The target is a PIN domain-containing protein from Psychrobacter: MDTEIAKLLDSNFLTYLLEGKNIDENDSDLIQRLTDLLALVNDDNVELVITPLLRYEFLRKFGWQHENEDFNKFRAAVEEFTWLDISKDVTDLATNLYRLDKYEADSKGIPKNLEKRKFDVFHFATAKINGIELLSNDKHIDQMEGLYERYQAL

The starting minibinder, and first parent, is: GPKINKPNGMPGNKTPVVQKAIVEGLKDMQEIVKSVLKKDGPNPKLEQLLKELKELEEKLKKLIKELEEAAQ

All structures and binding outcomes described here are computed rather than measured.

Good or bad for predicted binding: P2S/L56Y?

Result: Bad, so the parent stays. In the binder's N-terminal loop, Ser2 replaces proline's packing against target Asn130 with hydrogen bonds to Asn130 and the Asp85 backbone. In helix 2, Tyr56 keeps leucine's contacts with target Leu38 and Asn42 but loses Val41. Lost packing may outweigh the new hydrogen bonds, though neither substitution is tested alone.

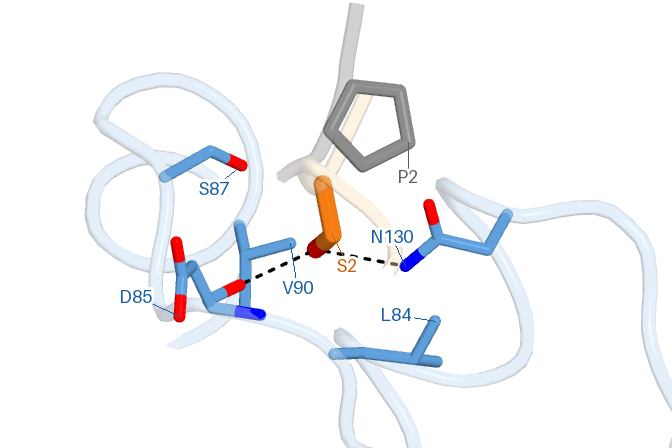
P2S near target Leu84, Asp85 and Asn130, with the old side chain gray, the new one orange and target residues blue. Here and below, any dashes link polar atoms that lie close in one sampled model; some don't hold up in repeat predictions, and the text doesn't count them.

Would the G25I/L53Y mutant be expected to bind more weakly than the parent, or more strongly?

Result: Far more weakly, by prediction. In the parent, Gly25 of helix 1 grazes target Leu17, Leu18 and Gly20, while Leu53 of helix 2 rests on target Leu38. The mutant cannot be placed reliably on the target. Both substitutions add bulk, so crowding is a plausible cause.

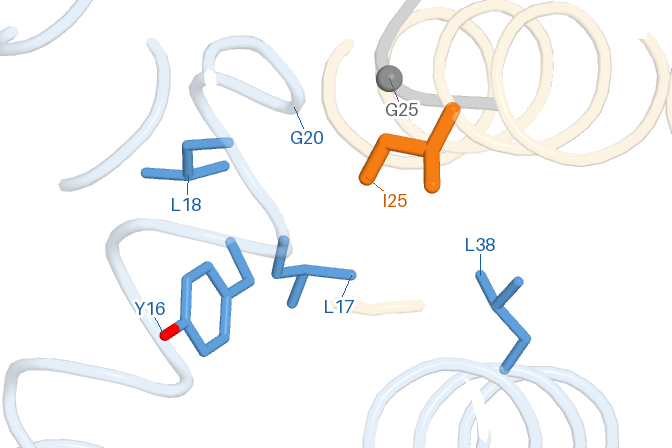
G25I with target Leu17, Leu18 and Gly20.

True or false: G12N/M29K weakens predicted binding.

Result: False; modelled binding strengthens, and this mutant becomes the parent. In helix 1, Met29 lay against target Gly20 and Ile23. Lys29 packs against target Ile23, Leu34 and Leu37 and hydrogen-bonds to the backbone of Tyr16, Leu17 and Glu19. Lysine suits such a site, with a hydrocarbon stem for packing and an amine for carbonyl oxygens. In the loop, Asn12 adds hydrogen bonds to target Glu4, Asp44 and Glu47 where glycine made little contact. Either substitution could supply the gain.

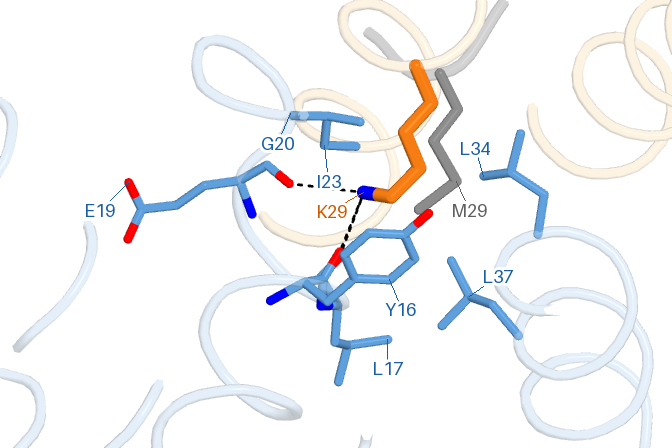
M29K among target Tyr16, Leu17, Glu19, Ile23, Leu34 and Leu37.

Would N5L/V33G be expected to bind less well than the parent?

Result: Yes, far less well in the prediction. The binder's Asn5 paired backbone to backbone with target Trp83, whereas Leu5 holds no lasting contact and the binder shifts position. Val33 only brushed target Leu34, but glycine there may destabilize helix 1, so the blame cannot be assigned to one site.

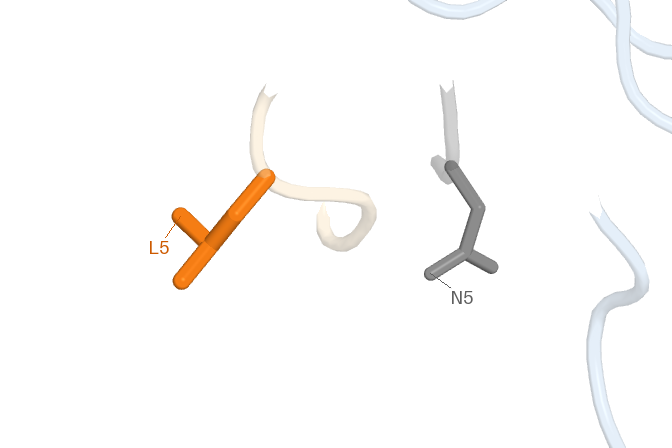
N5L, with the parent overlaid on the mutant's pose.

Will N12E/D28T let the modelled binder engage the target more strongly?

Result: No, predicted binding weakens. The binder's Glu12 gives up asparagine's hydrogen bonds and brings a negative charge close to target Glu4 and Glu47, which probably repel it. In helix 1, Thr28 keeps aspartate's contact with target Gly20 but loses Lys21, another possible cost.

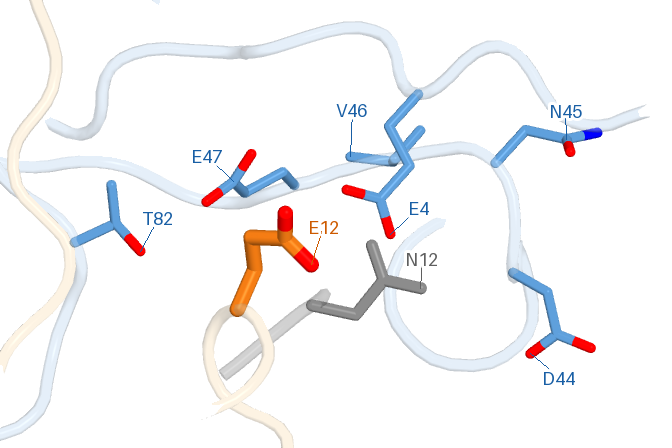
N12E beside target Glu4, Asp44 and Glu47.

Good or bad for predicted binding: N12G/T15D?

Result: Neither, and the parent stays. Gly12 trades asparagine's hydrogen bonds for a backbone bond to target Thr82. Further along the loop, Asp15 replaces threonine's hydrogen bond to target Glu80 with a contact between like charges. That Asn12 can go so cheaply suggests that the binder's Lys29 supplied most of the earlier gain.

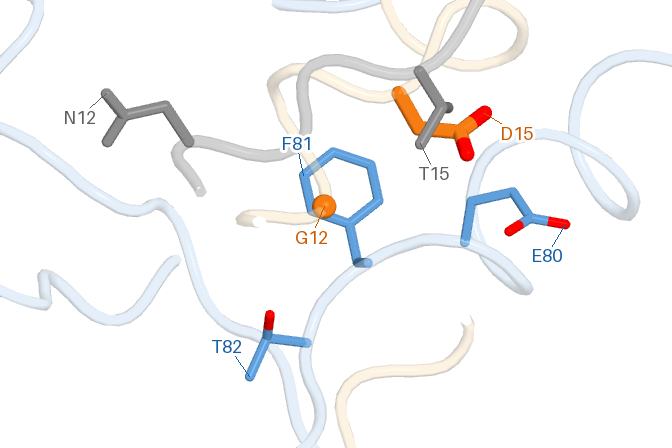
N12G/T15D near target Glu80, Phe81 and Thr82, with the parent overlaid on the mutant's pose.

Would T15R/G25S be expected to bind more weakly than the parent, or more strongly?

Result: Probably neither; the predictions are roughly equal. The binder's Arg15 turns a hydrogen bond with target Glu80 into a salt bridge. Ser25 reaches further than glycine, bonding to the backbone of target Leu17 and touching Leu18 and Glu19. A small side chain evidently fits here, but the pair brings no net gain and is not kept.

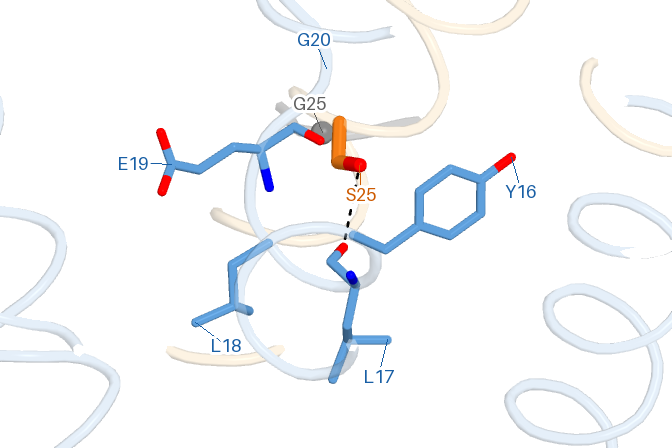
G25S beside target Leu17, Leu18 and Glu19.

True or false: V17K/I32Y weakens predicted binding.

Result: True, modelled binding falls. Both sites lie in helix 1. Val17 covered target Ala76, Ala77 and Glu80, while Lys17 touches only Glu80. Tyr32 keeps isoleucine's contact with target Ile23 but loses Glu25. Compact, branched side chains may fit these surfaces better, though the two effects cannot be separated.

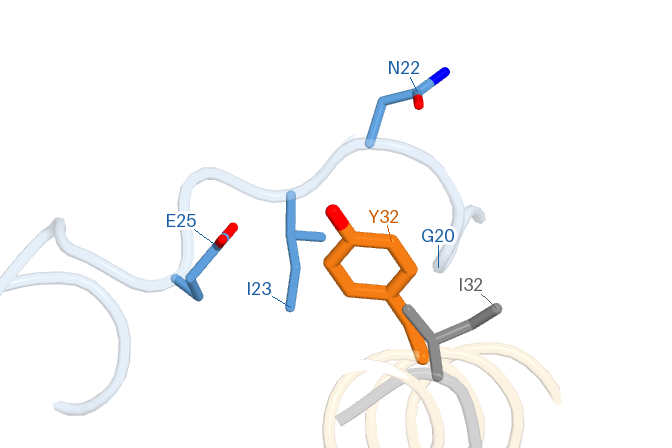
I32Y near target Ile23 and Glu25, with the parent overlaid on the mutant's pose.

Would K39R/N43M be expected to bind less well than the parent?

Result: No, about as well by prediction, so the parent stays. In helix 1, Arg39 preserves lysine's hydrogen bond to target Asn26 and adds one to the Glu25 backbone. Between the helices, Met43 skims target Ile31 just as asparagine did. A conservative swap and a peripheral one apparently change little.

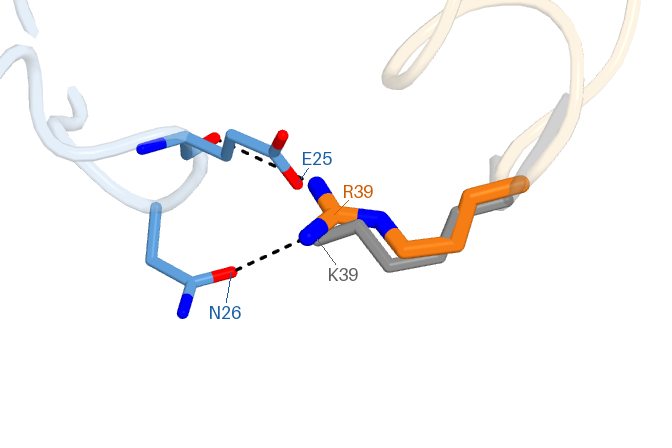
K39R with target Glu25 and Asn26.

Will K29R/N43D let the modelled binder engage the target more strongly?

Result: No, it is predicted to bind less strongly. The binder's Arg29 retains lysine's packing and its bond to the backbone of target Tyr16, but loses those to Leu17 and Glu19. The broad guanidinium group may fit these carbonyls less well than a compact amine. The binder's Asp43 remains at the fringe of target Ile31, although its charge could contribute.

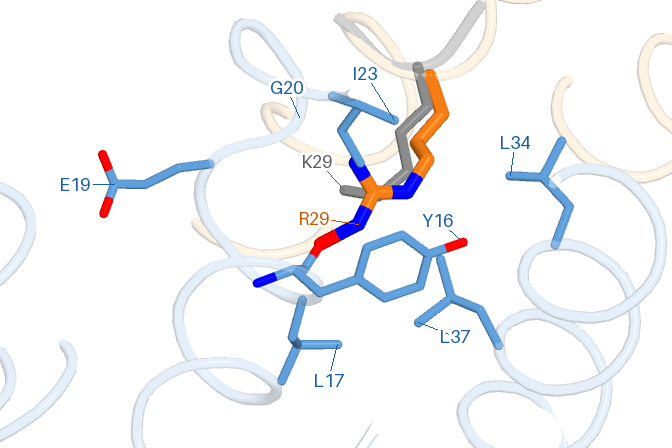
K29R among target Tyr16, Leu17, Glu19 and Ile23.

Good or bad for predicted binding: N12H/K14N?

Result: Neither, and the parent stays. His12 leans on target Glu47 without asparagine's hydrogen bonds, and Asn14 drops lysine's salt bridge to target Asp44. These polar contacts from the binder's loop seem dispensable, perhaps because water competes well for them.

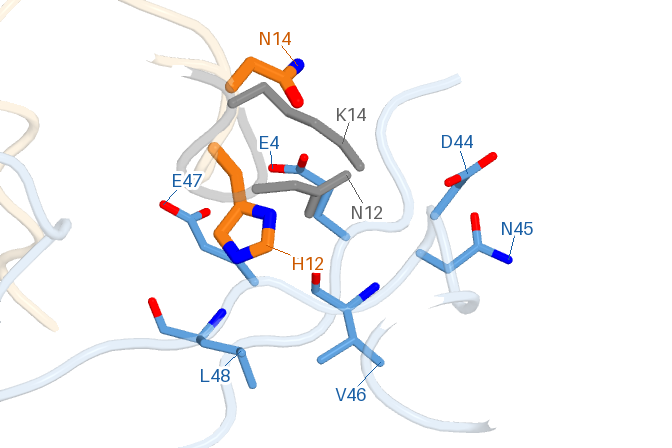
N12H/K14N near target Glu4, Asp44 and Glu47.

Would P11R/S35K be expected to bind more weakly than the parent, or more strongly?

Result: Probably neither; computed binding is similar, and the pair is not kept. In the loop, Arg11 forms salt bridges with target Asp2 and Glu4, where proline made scant contact. In helix 1, Lys35 loses serine's hydrogen bond to target Glu25. The effects may cancel, or both may be small.

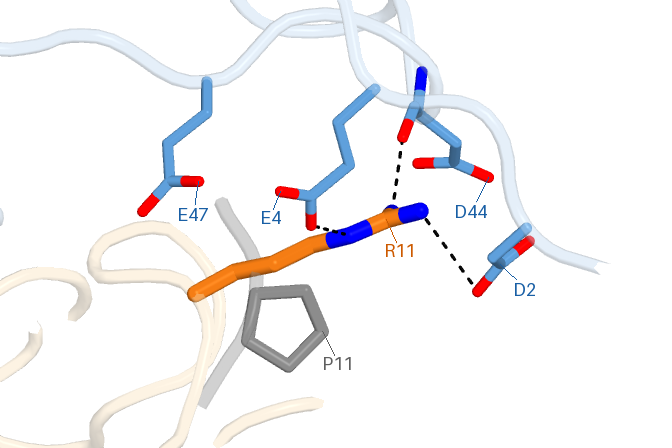
P11R with target Asp2, Glu4, Asp44 and Glu47.

True or false: I4E/I32E weakens predicted binding.

Result: True, and the predicted loss is large. The binder's Ile4 rested on target Thr82, but glutamate there finds no stable partner. The binder shifts, and its Asn5 no longer pairs with target Trp83. The binder's Glu32 still touches target Ile23 but loses Glu25. Replacing hydrophobic side chains with carboxylates probably suits this acidic surface poorly.

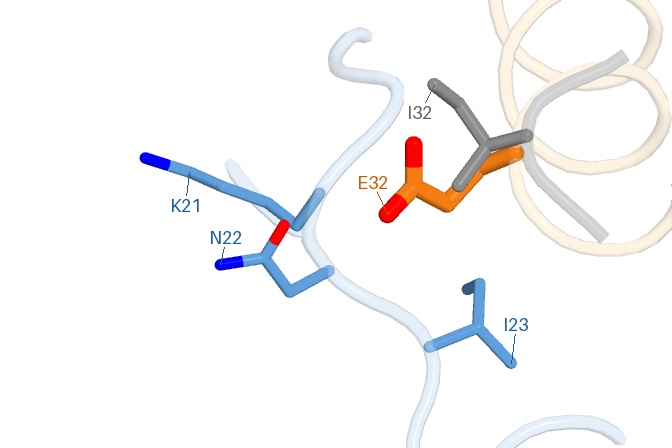
I32E near target Lys21, Asn22 and Ile23, with the parent overlaid on the mutant's pose.

Would N5H/K6N be expected to bind less well than the parent?

Result: No, about as well in the prediction, so the parent stays. The binder's His5 preserves the backbone pairing and packing with target Trp83 and bonds to Asp85. Asn6 still touches target Thr82 but lacks lysine's salt bridges to Glu4 and Glu47. The pairing appears to matter more than those bridges.

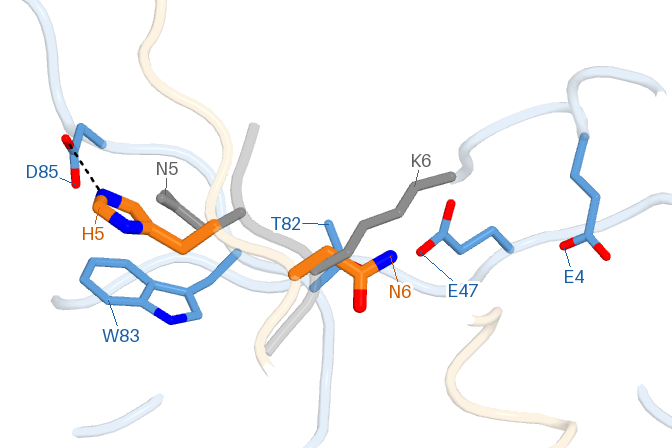
N5H/K6N with target Glu4, Glu47, Thr82, Trp83 and Asp85.

Will N13V/I22W let the modelled binder engage the target more strongly?

Result: No, weaker binding is expected. In the loop, Val13 packs against target Val41 and Leu48 but cannot reproduce asparagine's bonds to the Leu48 and Thr82 backbone. In helix 1, Trp22 meets target Leu18 and Val41, whereas isoleucine met Leu17. The binder's Pro7 also leaves target Glu80 and Phe81, suggesting that one or both substitutions unsettle the loop.

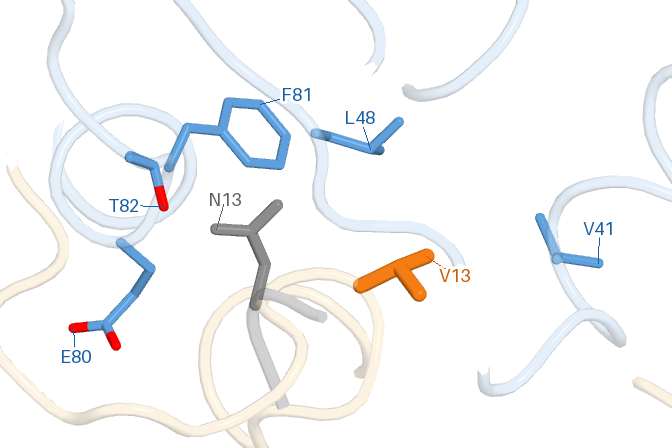
N13V among target Val41, Leu48, Phe81 and Thr82.

Good or bad for predicted binding: N5R/E24I?

Result: Neither, and the parent stays. The binder's Arg5 loses one of asparagine's hydrogen bonds to target Trp83 but, like histidine, preserves the backbone pairing and packing, which may be enough. In helix 1, Ile24 reaches target Lys73 where glutamate had no regular partner, without evident benefit.

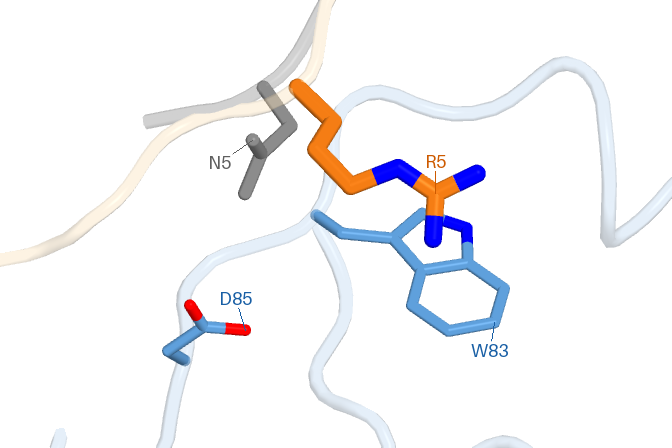
N5R beside target Trp83 and Asp85.

Would V18H/L46S be expected to bind more weakly than the parent, or more strongly?

Result: Far more weakly, by prediction. In helix 1, His18 keeps valine's contact with target Phe81 but loses Glu80. In helix 2, Ser46 hardly reaches target Ile31, which leucine covered. Each helix trades a hydrophobic contact residue for a polar one, a likely cause, and the binder's Asn5 also loses some of its hold on target Trp83.

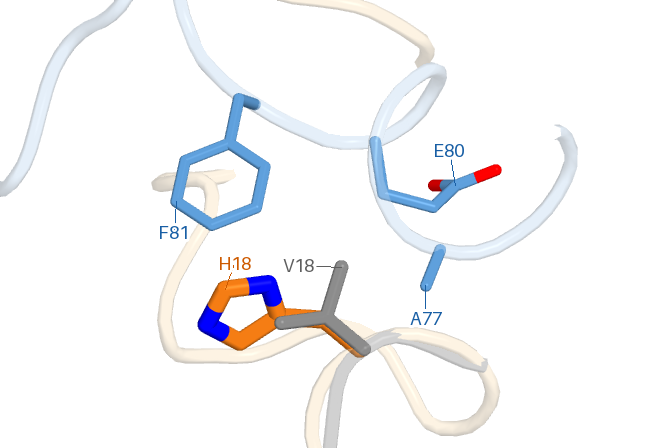
V18H near target Ala77, Glu80 and Phe81.

True or false: I4L/L56Y weakens predicted binding.

Result: False; modelled binding strengthens, and both substitutions are kept. Where Ile4 touched only target Thr82, Leu4 also reaches Ala6 and Leu84. Tyr56 retains leucine's packing against target Leu38 and Val41, adds Asn42 and hydrogen-bonds to the Val41 backbone. Fuller packing may explain the gain, but L56Y also appeared in the unfavorable P2S/L56Y mutant, so tyrosine cannot be called helpful on its own.

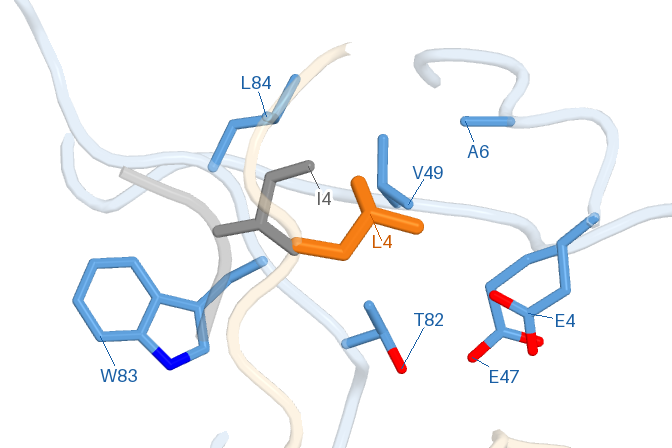
I4L among target Ala6, Thr82 and Leu84.

The best design carries I4L/G12N/M29K/L56Y and is predicted, with a confidently modelled interface, to bind far better than the start: GPKLNKPNGMPNNKTPVVQKAIVEGLKDKQEIVKSVLKKDGPNPKLEQLLKELKEYEEKLKKLIKELEEAAQ

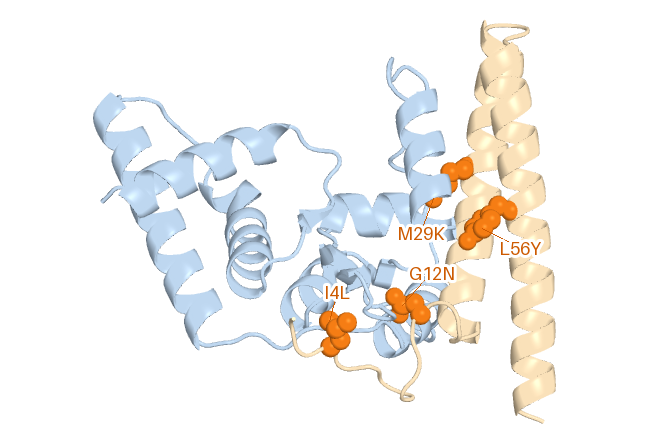
The final complex, with the target pale blue, the binder pale orange and the side chains that differ from the start as orange spheres.

The predictions favor a binder that lays its N-terminal loop along target residues 80 to 84 and covers the neighboring hydrophobic surface with two helices. In the loop, they favor leucine at position 4 and a residue at 5 that preserves backbone pairing with target Trp83, as asparagine, histidine and arginine do. In helix 1, they favor Lys29 against the backbone of target Tyr16, Leu17 and Glu19, glycine or serine at binder position 25, and branched hydrophobic side chains at 17, 18, 22 and 32. In helix 2, leucines at 46, 49 and 53 cover target Ile31, Leu34 and Leu38, while leucine or tyrosine at 56 can meet target Val41.

Because substitutions came in pairs, these preferences are inferences. The changes to avoid appear to be acidic residues at binder positions 4, 12 and 32, added bulk at 25 and 53, glycine at 33, and polar replacements for the helices' hydrophobic contacts. Extra salt bridges from the loop bring no clear predicted gain.